Researcher: A phenylalanine sits on a helix amid the largely acidic binding site of our target, a DUF3906 domain-containing protein.

The target sequence is: MYLYRMEVTIEGDRIPVIVAAENDQAAFSLVDVELEKYFLKPPEVDDATLYEKKRIHRGGGFVLPPKETG

The starting antibody Fv is: VH: EVQLVQSGAEVKKPGASVKVSCKASGYTIEYANIHWVRQAPGQGLEWIGGINPLTGKAYYRRKFQGRVTMTADTSTSTVYMELSSLRSEDTAVYYCARIPVYDLKPIYGLGYWGQGTLVTVSS VL: DVQVTQSPSSLSASVGDRVTITCRSSQSLLSSSGFNLLSWYLHKPGKAPQLLIYDASNRLSGVPDRFSGSGSGTDFTLTISSLQPEDFATYYCLQTLTRPYTFGQGTKVEIK

The two are predicted to dock like this:
């Protein structure tokens, strides 16, 4: 079991997504599922990037840094 | 660091198909969509489409719909672009590209490029 | 589809000149989150394109500081403050707000 840190783009909006999954392929499938739950309509994802993962045994998490100023 | 290595140059006759490979190499835990871009002689860059290298989900510019197929082989970290019913105007250098990830942050611009594959369609 | 038009199509300049290239989009490239989804590339014959600027104004690490990007919405500019011999190339902008992603037609910069 892994905790995945991912980011998708939807019409240029950058949406971070965290999922727990058995492998990298399952993580991408779960992202689609969670986005469909979050949005009233299924969104058209332009791009998806997996860029961090950690194995979890009894627990785990990511520290999310403060928003960057543009 | 991710390196994108493409298959070698090809010469094809009109009406044939070509399949270009793009292999990601180097250690990485990151994945991003692979985009395909071409440049015909004397022309600018043209985006063809893209593919998720793990799920194989692909999307194509309408101009190429029906003639292009993108596939992925996760066991070899390779994606493929196949273009069928080749015409002389399909003569071009074909590139694969993706966004980089620096310091656990996606950079939203095509920063990693393959070396390019020349496809020549001649009668 | 979003149209992206570059100006000029070509130019000739001397080493040390300031060069300005514009990119105009048929619709705003500003996302709801406030990012301009426009990037700038340098392309030399026989080499892969090279990313210079992302998000309209962010210089990629390792790109010389003579390259700068500016603009928002529909109008964008790439500036080379002091042209060097290695800057002879064709420059492209790319919009990635919506599919299909579209390049500008390119600007060829020739060294006199």
């Amino acid at each position: 079991m892994y905790l995945y840190r991912m980011e998708v783009t939807i019409e240029g909006d950058r949406i971070p997504v965290i999922v727990a999954a058995e492998n990298d392929q399952a993580a991408f499938s779960l992202v689609d599922v969670e986005l469909e739950k979050y949005f009233l309509k299924p969104p058209e994802v332009d791009d998806a990037t997996l860029y961090e993962k950690k194995r979890i045994h009894r627990g785990g998490g990511f520290v999310l840094p403060p928003k960057e100023t543009g | 660091e991710v390196q994108l290595v493409q298959s070698g140059a090809e010469v094809k006759k009109p009406g044939a198909s070509v399949k270009v490979s793009c292999k990601a190499s180097g250690y990485t835990i990151e994945y991003a969509n692979i985009h395909w871009v071409r440049q015909a002689p004397g022309q600018g860059l043209e985006w063809i489409g893209g593919i998720n290298p793990l799920t194989g989900k692909a999307y194509y510019r309408r101009k190429f719909q029906g003639r292009v197929t993108m596939t992925a082989d996760t066991s070899t970290s390779t994606v493929y672009m196949e273009l069928s019913s080749l015409r002389s105007e399909d003569t071009a250098v074909y590139y694969c590209a993706r966004i980089p990830v620096y310091d656990l942050k996606p950079i939203y611009g095509l920063g990693y490029w393959g070396q390019g594959t020349l496809v020549t369609v001649s009668s | 589809d979003v149209q992206v038009t570059q100006s000029p199509s070509s130019l000739s300049a001397s080493v040390g000149d300031r060069v300005t290239i514009t990119c105009r989009s048929s619709q705003s490239l500003l996302s709801s989150s406030g990012f301009n989804l426009l990037s700038w590339y340098l392309h030399k014959p026989g080499k892969a394109p090279q990313l210079l600027i992302y998000d309209a104004s962010n210089r990629l690490s390792g790109v010389p500081d003579r390259f700068s990007g500016s603009g928002s919405g529909t109008d964008f500019t790439l500036t080379i403050s002091s042209l060097q011999p290695e800057d002879f190339a064709t420059y492209y902008c790319l919009q990635t707000l919506t599919r299909p992603y579209t390049f500008g037609q390119g600007t060829k910069v020739e060294i006199k």

Modeller: Every structure and effect here comes from computational prediction, not measurement. Numbering runs sequentially along each chain.

Researcher: Heavy-chain Ala32 rests against target Thr49. Does predicted binding survive Ala32 to Gly intact?

Modeller: No, it weakens. Glycine only grazes target Asp47, Ala48 and Thr49, so the methyl group probably fills a small gap or steadies the loop.

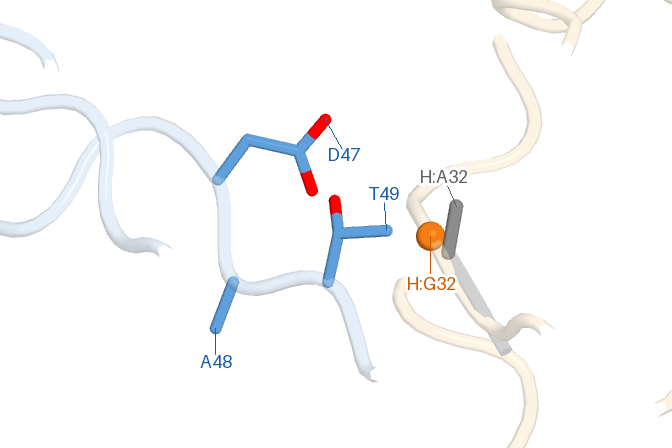
Heavy-chain Ala32 to Gly, with the old residue gray, the new orange, and target Asp47, Ala48 and Thr49 blue. Only one of the repeated predictions is pictured each time, with dashes for its possible hydrogen bonds; some don't hold up in repeat predictions, and the text doesn't count them.

Researcher: Light-chain Ser32 hydrogen-bonds through its backbone to target Asp13, and light-chain Tyr101 skims target Asp46 and Asp47. If I introduce Ser32 to Asp and Tyr101 to Ile, does binding go down?

Modeller: No, it is predicted to hold steady. Aspartate keeps the backbone bond despite the nearby like charge, and isoleucine makes no lasting contact. The template, our best design so far, changes only when a candidate improves on it.

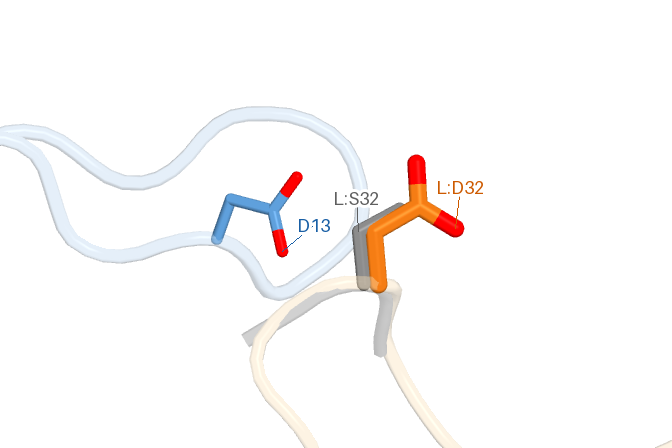
Light-chain Ser32 to Asp beside target Asp13.

Researcher: Light-chain Phe35 lies against target Arg14. Is Phe35 to Glu predicted to strengthen or weaken binding?

Modeller: Neither; it stays about the same. Glutamate also lies against Arg14, suggesting this contact needs no ring.

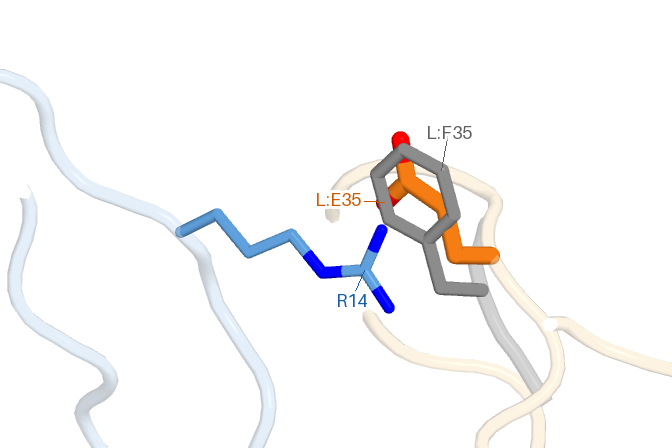
Light-chain Phe35 to Glu beside target Arg14.

Researcher: Heavy-chain Tyr108 hydrogen-bonds to target Glu7 and nestles against Glu7, Thr9 and Arg14. Does binding survive Tyr108 to Arg?

Modeller: No, predicted binding weakens sharply. No reliable pose emerges, so repulsion from target Arg14 is only a possible explanation.

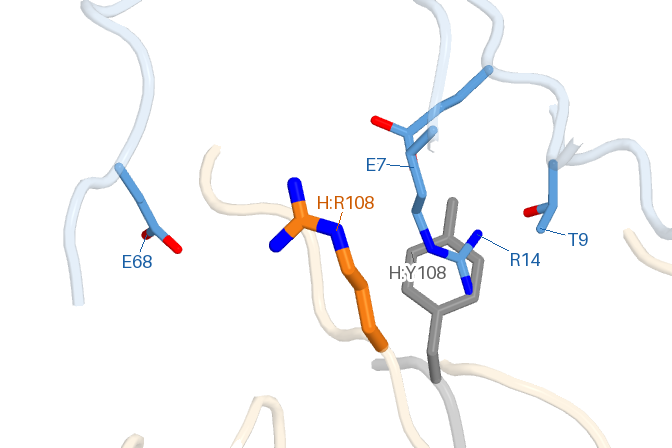
Heavy-chain Tyr108 to Arg with target Glu7, Thr9, Arg14 and Glu68.

Researcher: If I introduce heavy-chain Tyr108 to Phe, keeping a ring for those contacts, does binding go down?

Modeller: Yes, it drops in the prediction. The pose is uncertain, but phenylalanine lacks the hydroxyl that bonds to target Glu7, which may explain the loss.

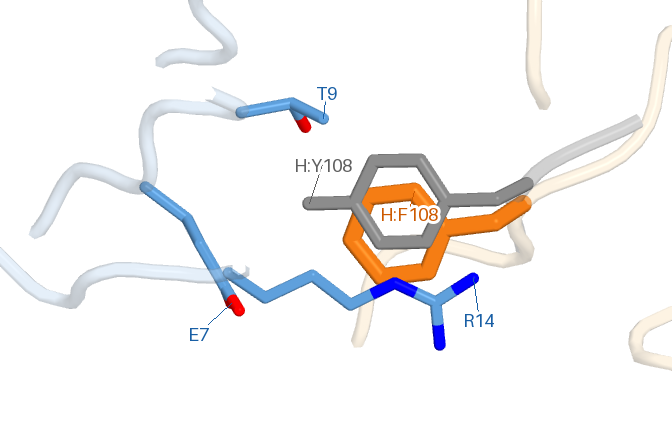
Heavy-chain Tyr108 to Phe with target Glu7, Thr9 and Arg14.

Researcher: At that same contact, is heavy-chain Tyr108 to Leu predicted to strengthen or weaken binding?

Modeller: To weaken it greatly, with no dependable placement. Leucine fares worse than phenylalanine, suggesting that the flat ring contributes as well as the hydroxyl.

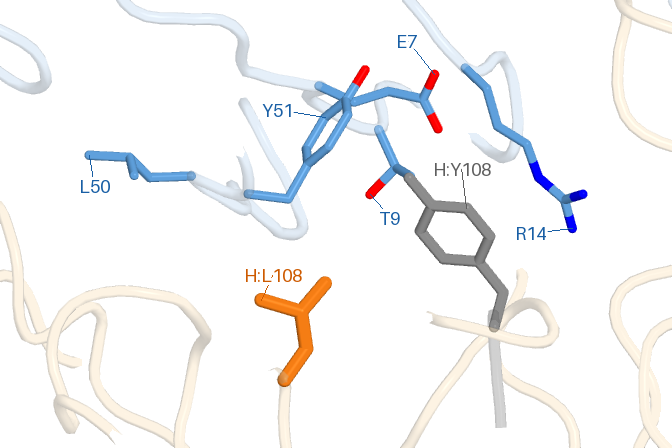
Heavy-chain Tyr108 to Leu, laid onto the template's pose, with target Glu7, Thr9, Arg14, Leu50 and Tyr51.

Researcher: Light-chain Ser31 touches target Gly12 and hydrogen-bonds to its backbone. Does binding survive Ser31 to Asp?

Modeller: No, modelled binding falls steeply, and the pose is unresolved. Aspartate cannot donate serine's hydrogen bond and may be repelled by target Glu11 and Asp13.

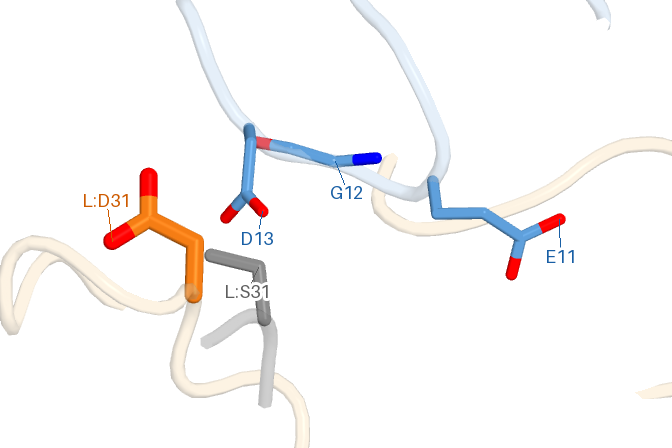
Light-chain Ser31 to Asp with target Glu11, Gly12 and Asp13.

Researcher: So if I introduce light-chain Ser31 to Thr, keeping a hydroxyl for that bond, does binding go down?

Modeller: Yes, it is predicted to drop, though less. The geometry is again uncertain; perhaps the extra methyl crowds the target loop.

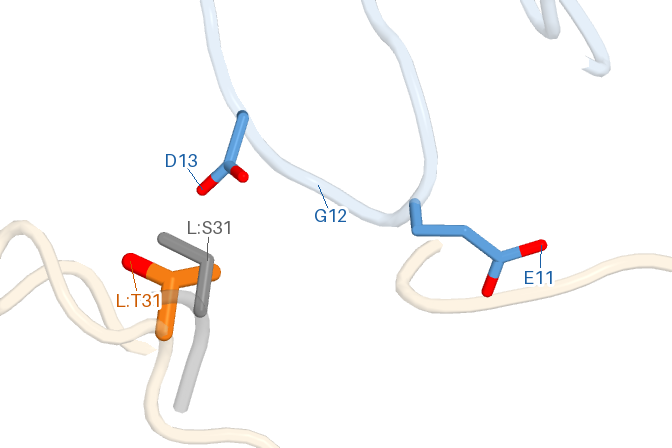
Light-chain Ser31 to Thr with target Glu11, Gly12 and Asp13.

Researcher: Heavy-chain Ile29 contacts target Glu52 and Lys53, while light-chain Tyr101 skims target Asp46 and Asp47. Is Ile29 to Phe with Tyr101 to Arg predicted to strengthen or weaken binding?

Modeller: To strengthen it, and this candidate becomes the template. Phenylalanine additionally reaches target Tyr51, and arginine forms salt bridges with both aspartates. Charge pairing plausibly helps, but this candidate cannot separate the two replacements.

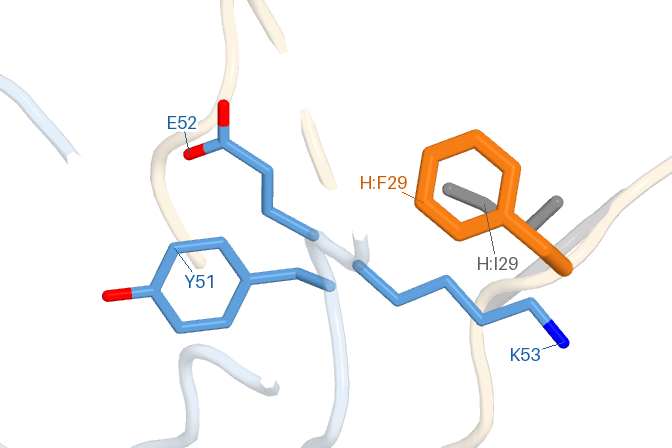
Heavy-chain Ile29 to Phe with target Tyr51, Glu52 and Lys53.

Researcher: Heavy-chain Phe29 now spans target Tyr51 through Lys53, and light-chain Ser33 bonds to target Asp13 by side chain and backbone. Does binding survive Phe29 to Met with Ser33 to Arg?

Modeller: No, computed binding weakens. Methionine retains only Lys53, while arginine touches Asp13 and keeps only the backbone bond. Heavy-chain Tyr31 also loses hold of target Asp24. Either replacement could be responsible.

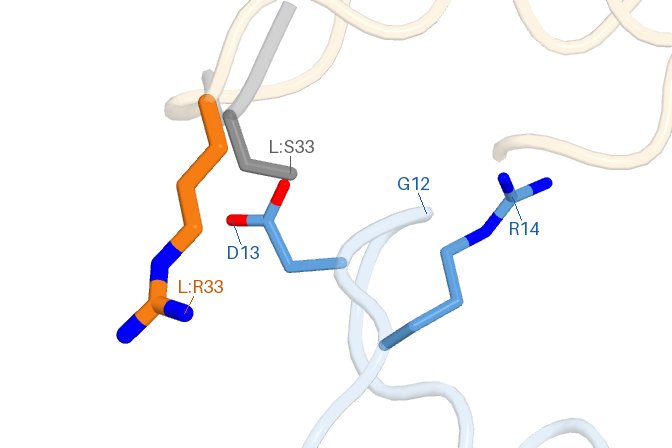
Light-chain Ser33 to Arg with target Gly12, Asp13 and Arg14.

Researcher: If I introduce heavy-chain Phe29 to Ser alone, taking the ring off that strand, does binding go down?

Modeller: No, predicted binding holds steady, although serine merely brushes target Leu50. The ring seems dispensable, which points indirectly to light-chain Arg101 for the earlier gain.

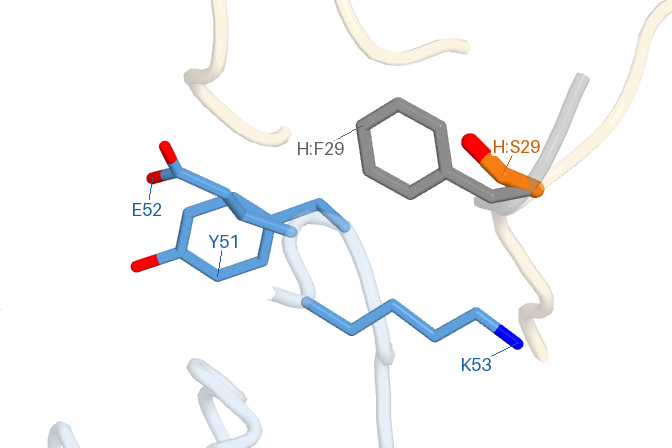
Heavy-chain Phe29 to Ser with target Tyr51, Glu52 and Lys53.

Researcher: Heavy-chain Tyr31 contacts target Asp24, Phe28 and Leu50, hydrogen-bonding to Asp24 and pairing backbones with Leu50. Light-chain Leu97 grazes target Glu11 and Gly12. Is Tyr31 to Ala with Leu97 to Gln predicted to strengthen or weaken binding?

Modeller: Neither; it stays about level. Alanine keeps Phe28 and the backbone pairing but loses Asp24, while glutamine bonds to the backbone of Glu11. A gain may be offsetting a loss.

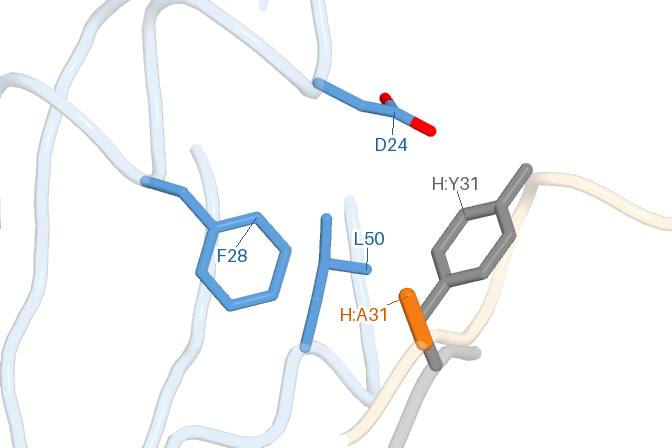
Heavy-chain Tyr31 to Ala with target Asp24, Phe28 and Leu50.

Researcher: Heavy-chain Glu30 hardly reaches target Leu50 and Tyr51. Does binding survive Glu30 to Ser?

Modeller: Yes, and it is predicted to improve, so serine joins the template. It settles against Tyr51, and heavy-chain Phe29 gains contact with target Asp24. A smaller, uncharged residue probably sits more easily on this acidic surface.

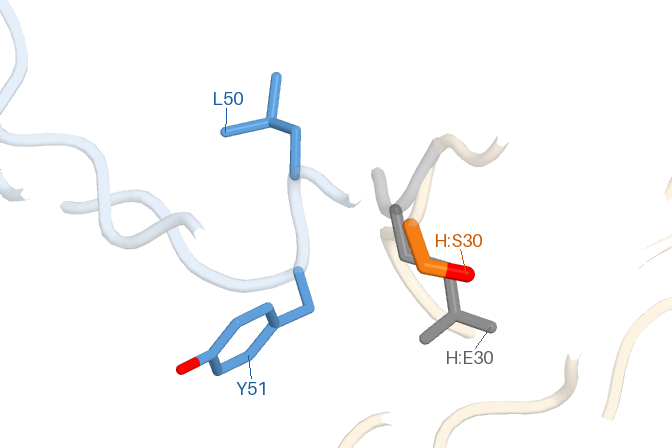
Heavy-chain Glu30 to Ser with target Leu50 and Tyr51.

Researcher: In this template, heavy-chain Tyr108 still bonds to target Glu7 and touches Thr9 and Arg14. If I introduce Tyr108 to Phe here, does binding go down?

Modeller: Yes, predicted binding drops sharply. The ring still meets Glu7 and Arg14, but the hydrogen bond and Thr9 contact disappear, and heavy-chain Phe29 loses packing. The hydroxyl likely helps seat the antibody.

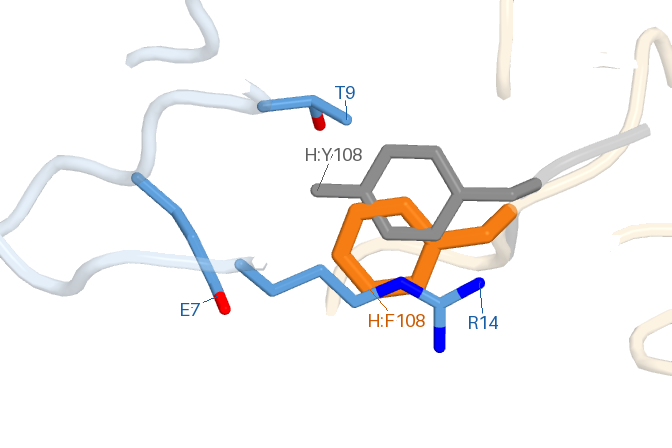
Heavy-chain Tyr108 to Phe with target Glu7, Thr9 and Arg14.

Researcher: Heavy-chain Tyr31 now touches target Asp24 and Leu50, with the same hydrogen bonds as before. Is Tyr31 to Leu predicted to strengthen or weaken binding?

Modeller: To weaken it greatly. Leucine keeps the backbone pairing and meets target Phe28, but loses Asp24, and heavy-chain Val101 leaves target Tyr51. The alanine candidate also loses Asp24 yet holds level, so perhaps leucine fits awkwardly, or that candidate's glutamine compensates.

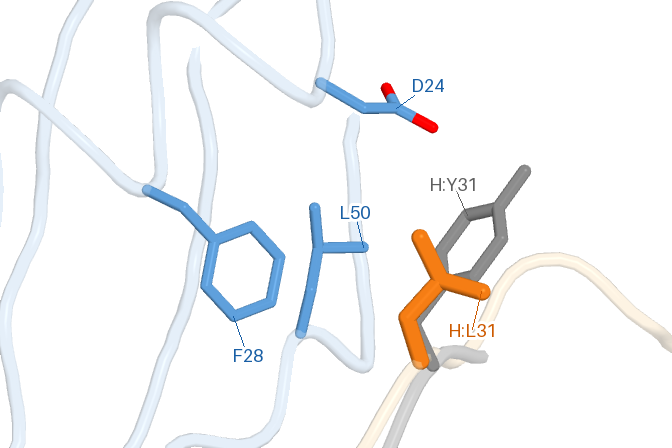
Heavy-chain Tyr31 to Leu with target Asp24, Phe28 and Leu50.

Researcher: Heavy-chain Asn52 only just reaches target Phe28. Does binding survive Asn52 to Val?

Modeller: Yes, and modelled binding improves, making this the template. Valine presses against Phe28, and heavy-chain Asn33 gains a bond to the backbone of target Ala48. A nonpolar side chain probably suits the aromatic ring better than an amide does.

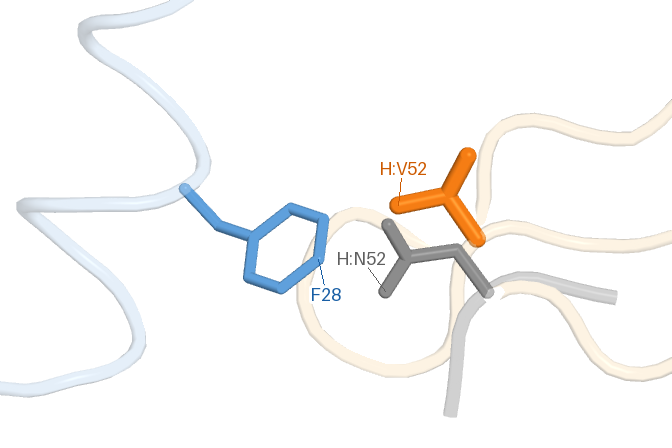
Heavy-chain Asn52 to Val beside target Phe28.

Researcher: Light-chain Arg99 bonds to the backbones of target Val45 and Asp46 and forms a salt bridge with Asp46. If I introduce Arg99 to Lys, does binding go down?

Modeller: No, it is expected to hold steady. Lysine keeps the Val45 bond and pairs with target Glu44 instead, apparently trading one acidic partner for another.

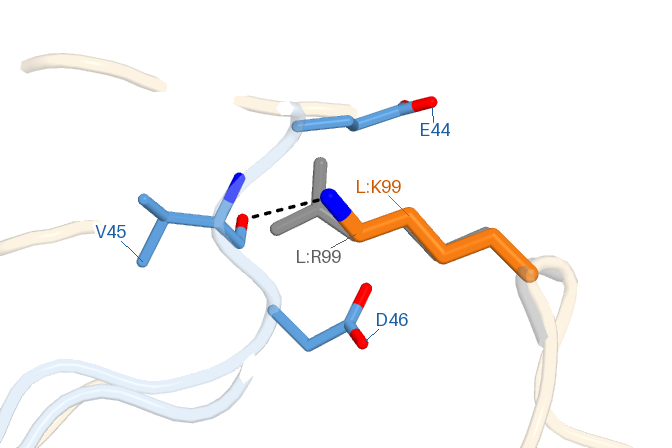
Light-chain Arg99 to Lys with target Glu44, Val45 and Asp46.

Researcher: Heavy-chain Phe29 now touches target Tyr4, Asp24 and Leu50 through Lys53. Is Phe29 to Asn predicted to strengthen or weaken binding?

Modeller: Neither; it stays about the same. Asparagine only skims Leu50 and Tyr51, so the contacts do not explain this tolerance.

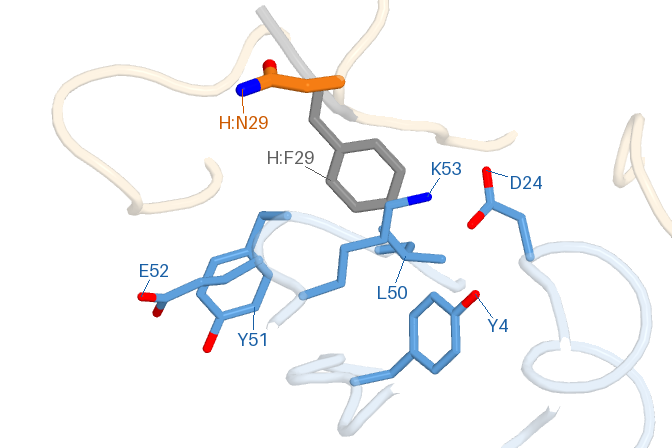
Heavy-chain Phe29 to Asn with target Tyr4, Asp24 and Leu50 through Lys53.

Researcher: Which candidate is best overall?

Modeller: The one carrying heavy-chain Ile29 to Phe, Glu30 to Ser and Asn52 to Val, plus light-chain Tyr101 to Arg. Its predicted binding is far better than the start's, with a confidently modelled interface.

Its sequence is: VH: EVQLVQSGAEVKKPGASVKVSCKASGYTFSYANIHWVRQAPGQGLEWIGGIVPLTGKAYYRRKFQGRVTMTADTSTSTVYMELSSLRSEDTAVYYCARIPVYDLKPIYGLGYWGQGTLVTVSS VL: DVQVTQSPSSLSASVGDRVTITCRSSQSLLSSSGFNLLSWYLHKPGKAPQLLIYDASNRLSGVPDRFSGSGSGTDFTLTISSLQPEDFATYYCLQTLTRPRTFGQGTKVEIK

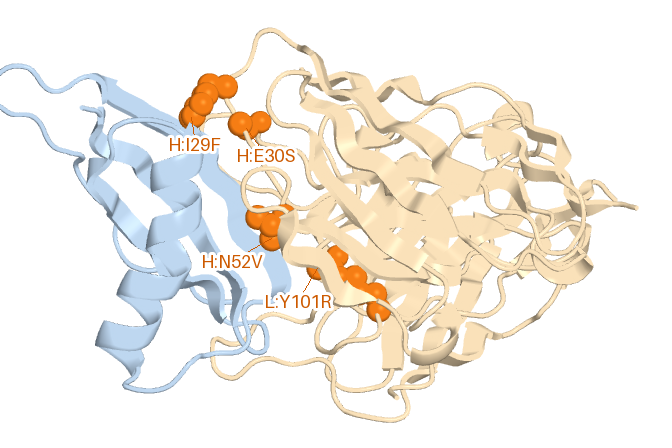
The whole final complex, with the target pale blue, the binder pale orange, and side chains differing from the start as orange spheres.

Researcher: What does this target want from a binder?

Modeller: On the heavy chain, the predictions favor Tyr108, with its ring against target Arg14 and its hydroxyl on target Glu7. They also favor small, neutral Ser30, the methyl of Ala32, and nonpolar Val52 against target Phe28. Tyrosine is the safer choice at heavy-chain position 31, while position 29 tolerates small polar residues despite phenylalanine's broad contacts.

On the light chain, they favor compact Ser31 against the target's Gly12 loop, and probably positive charges at positions 99 and 101 facing the acidic patch around target Asp46, though Arg101 is never tested alone.

They argue against arginine, leucine or even phenylalanine at heavy-chain 108, leucine at heavy-chain 31, glycine at heavy-chain 32, and an acidic or branched side chain at light-chain 31.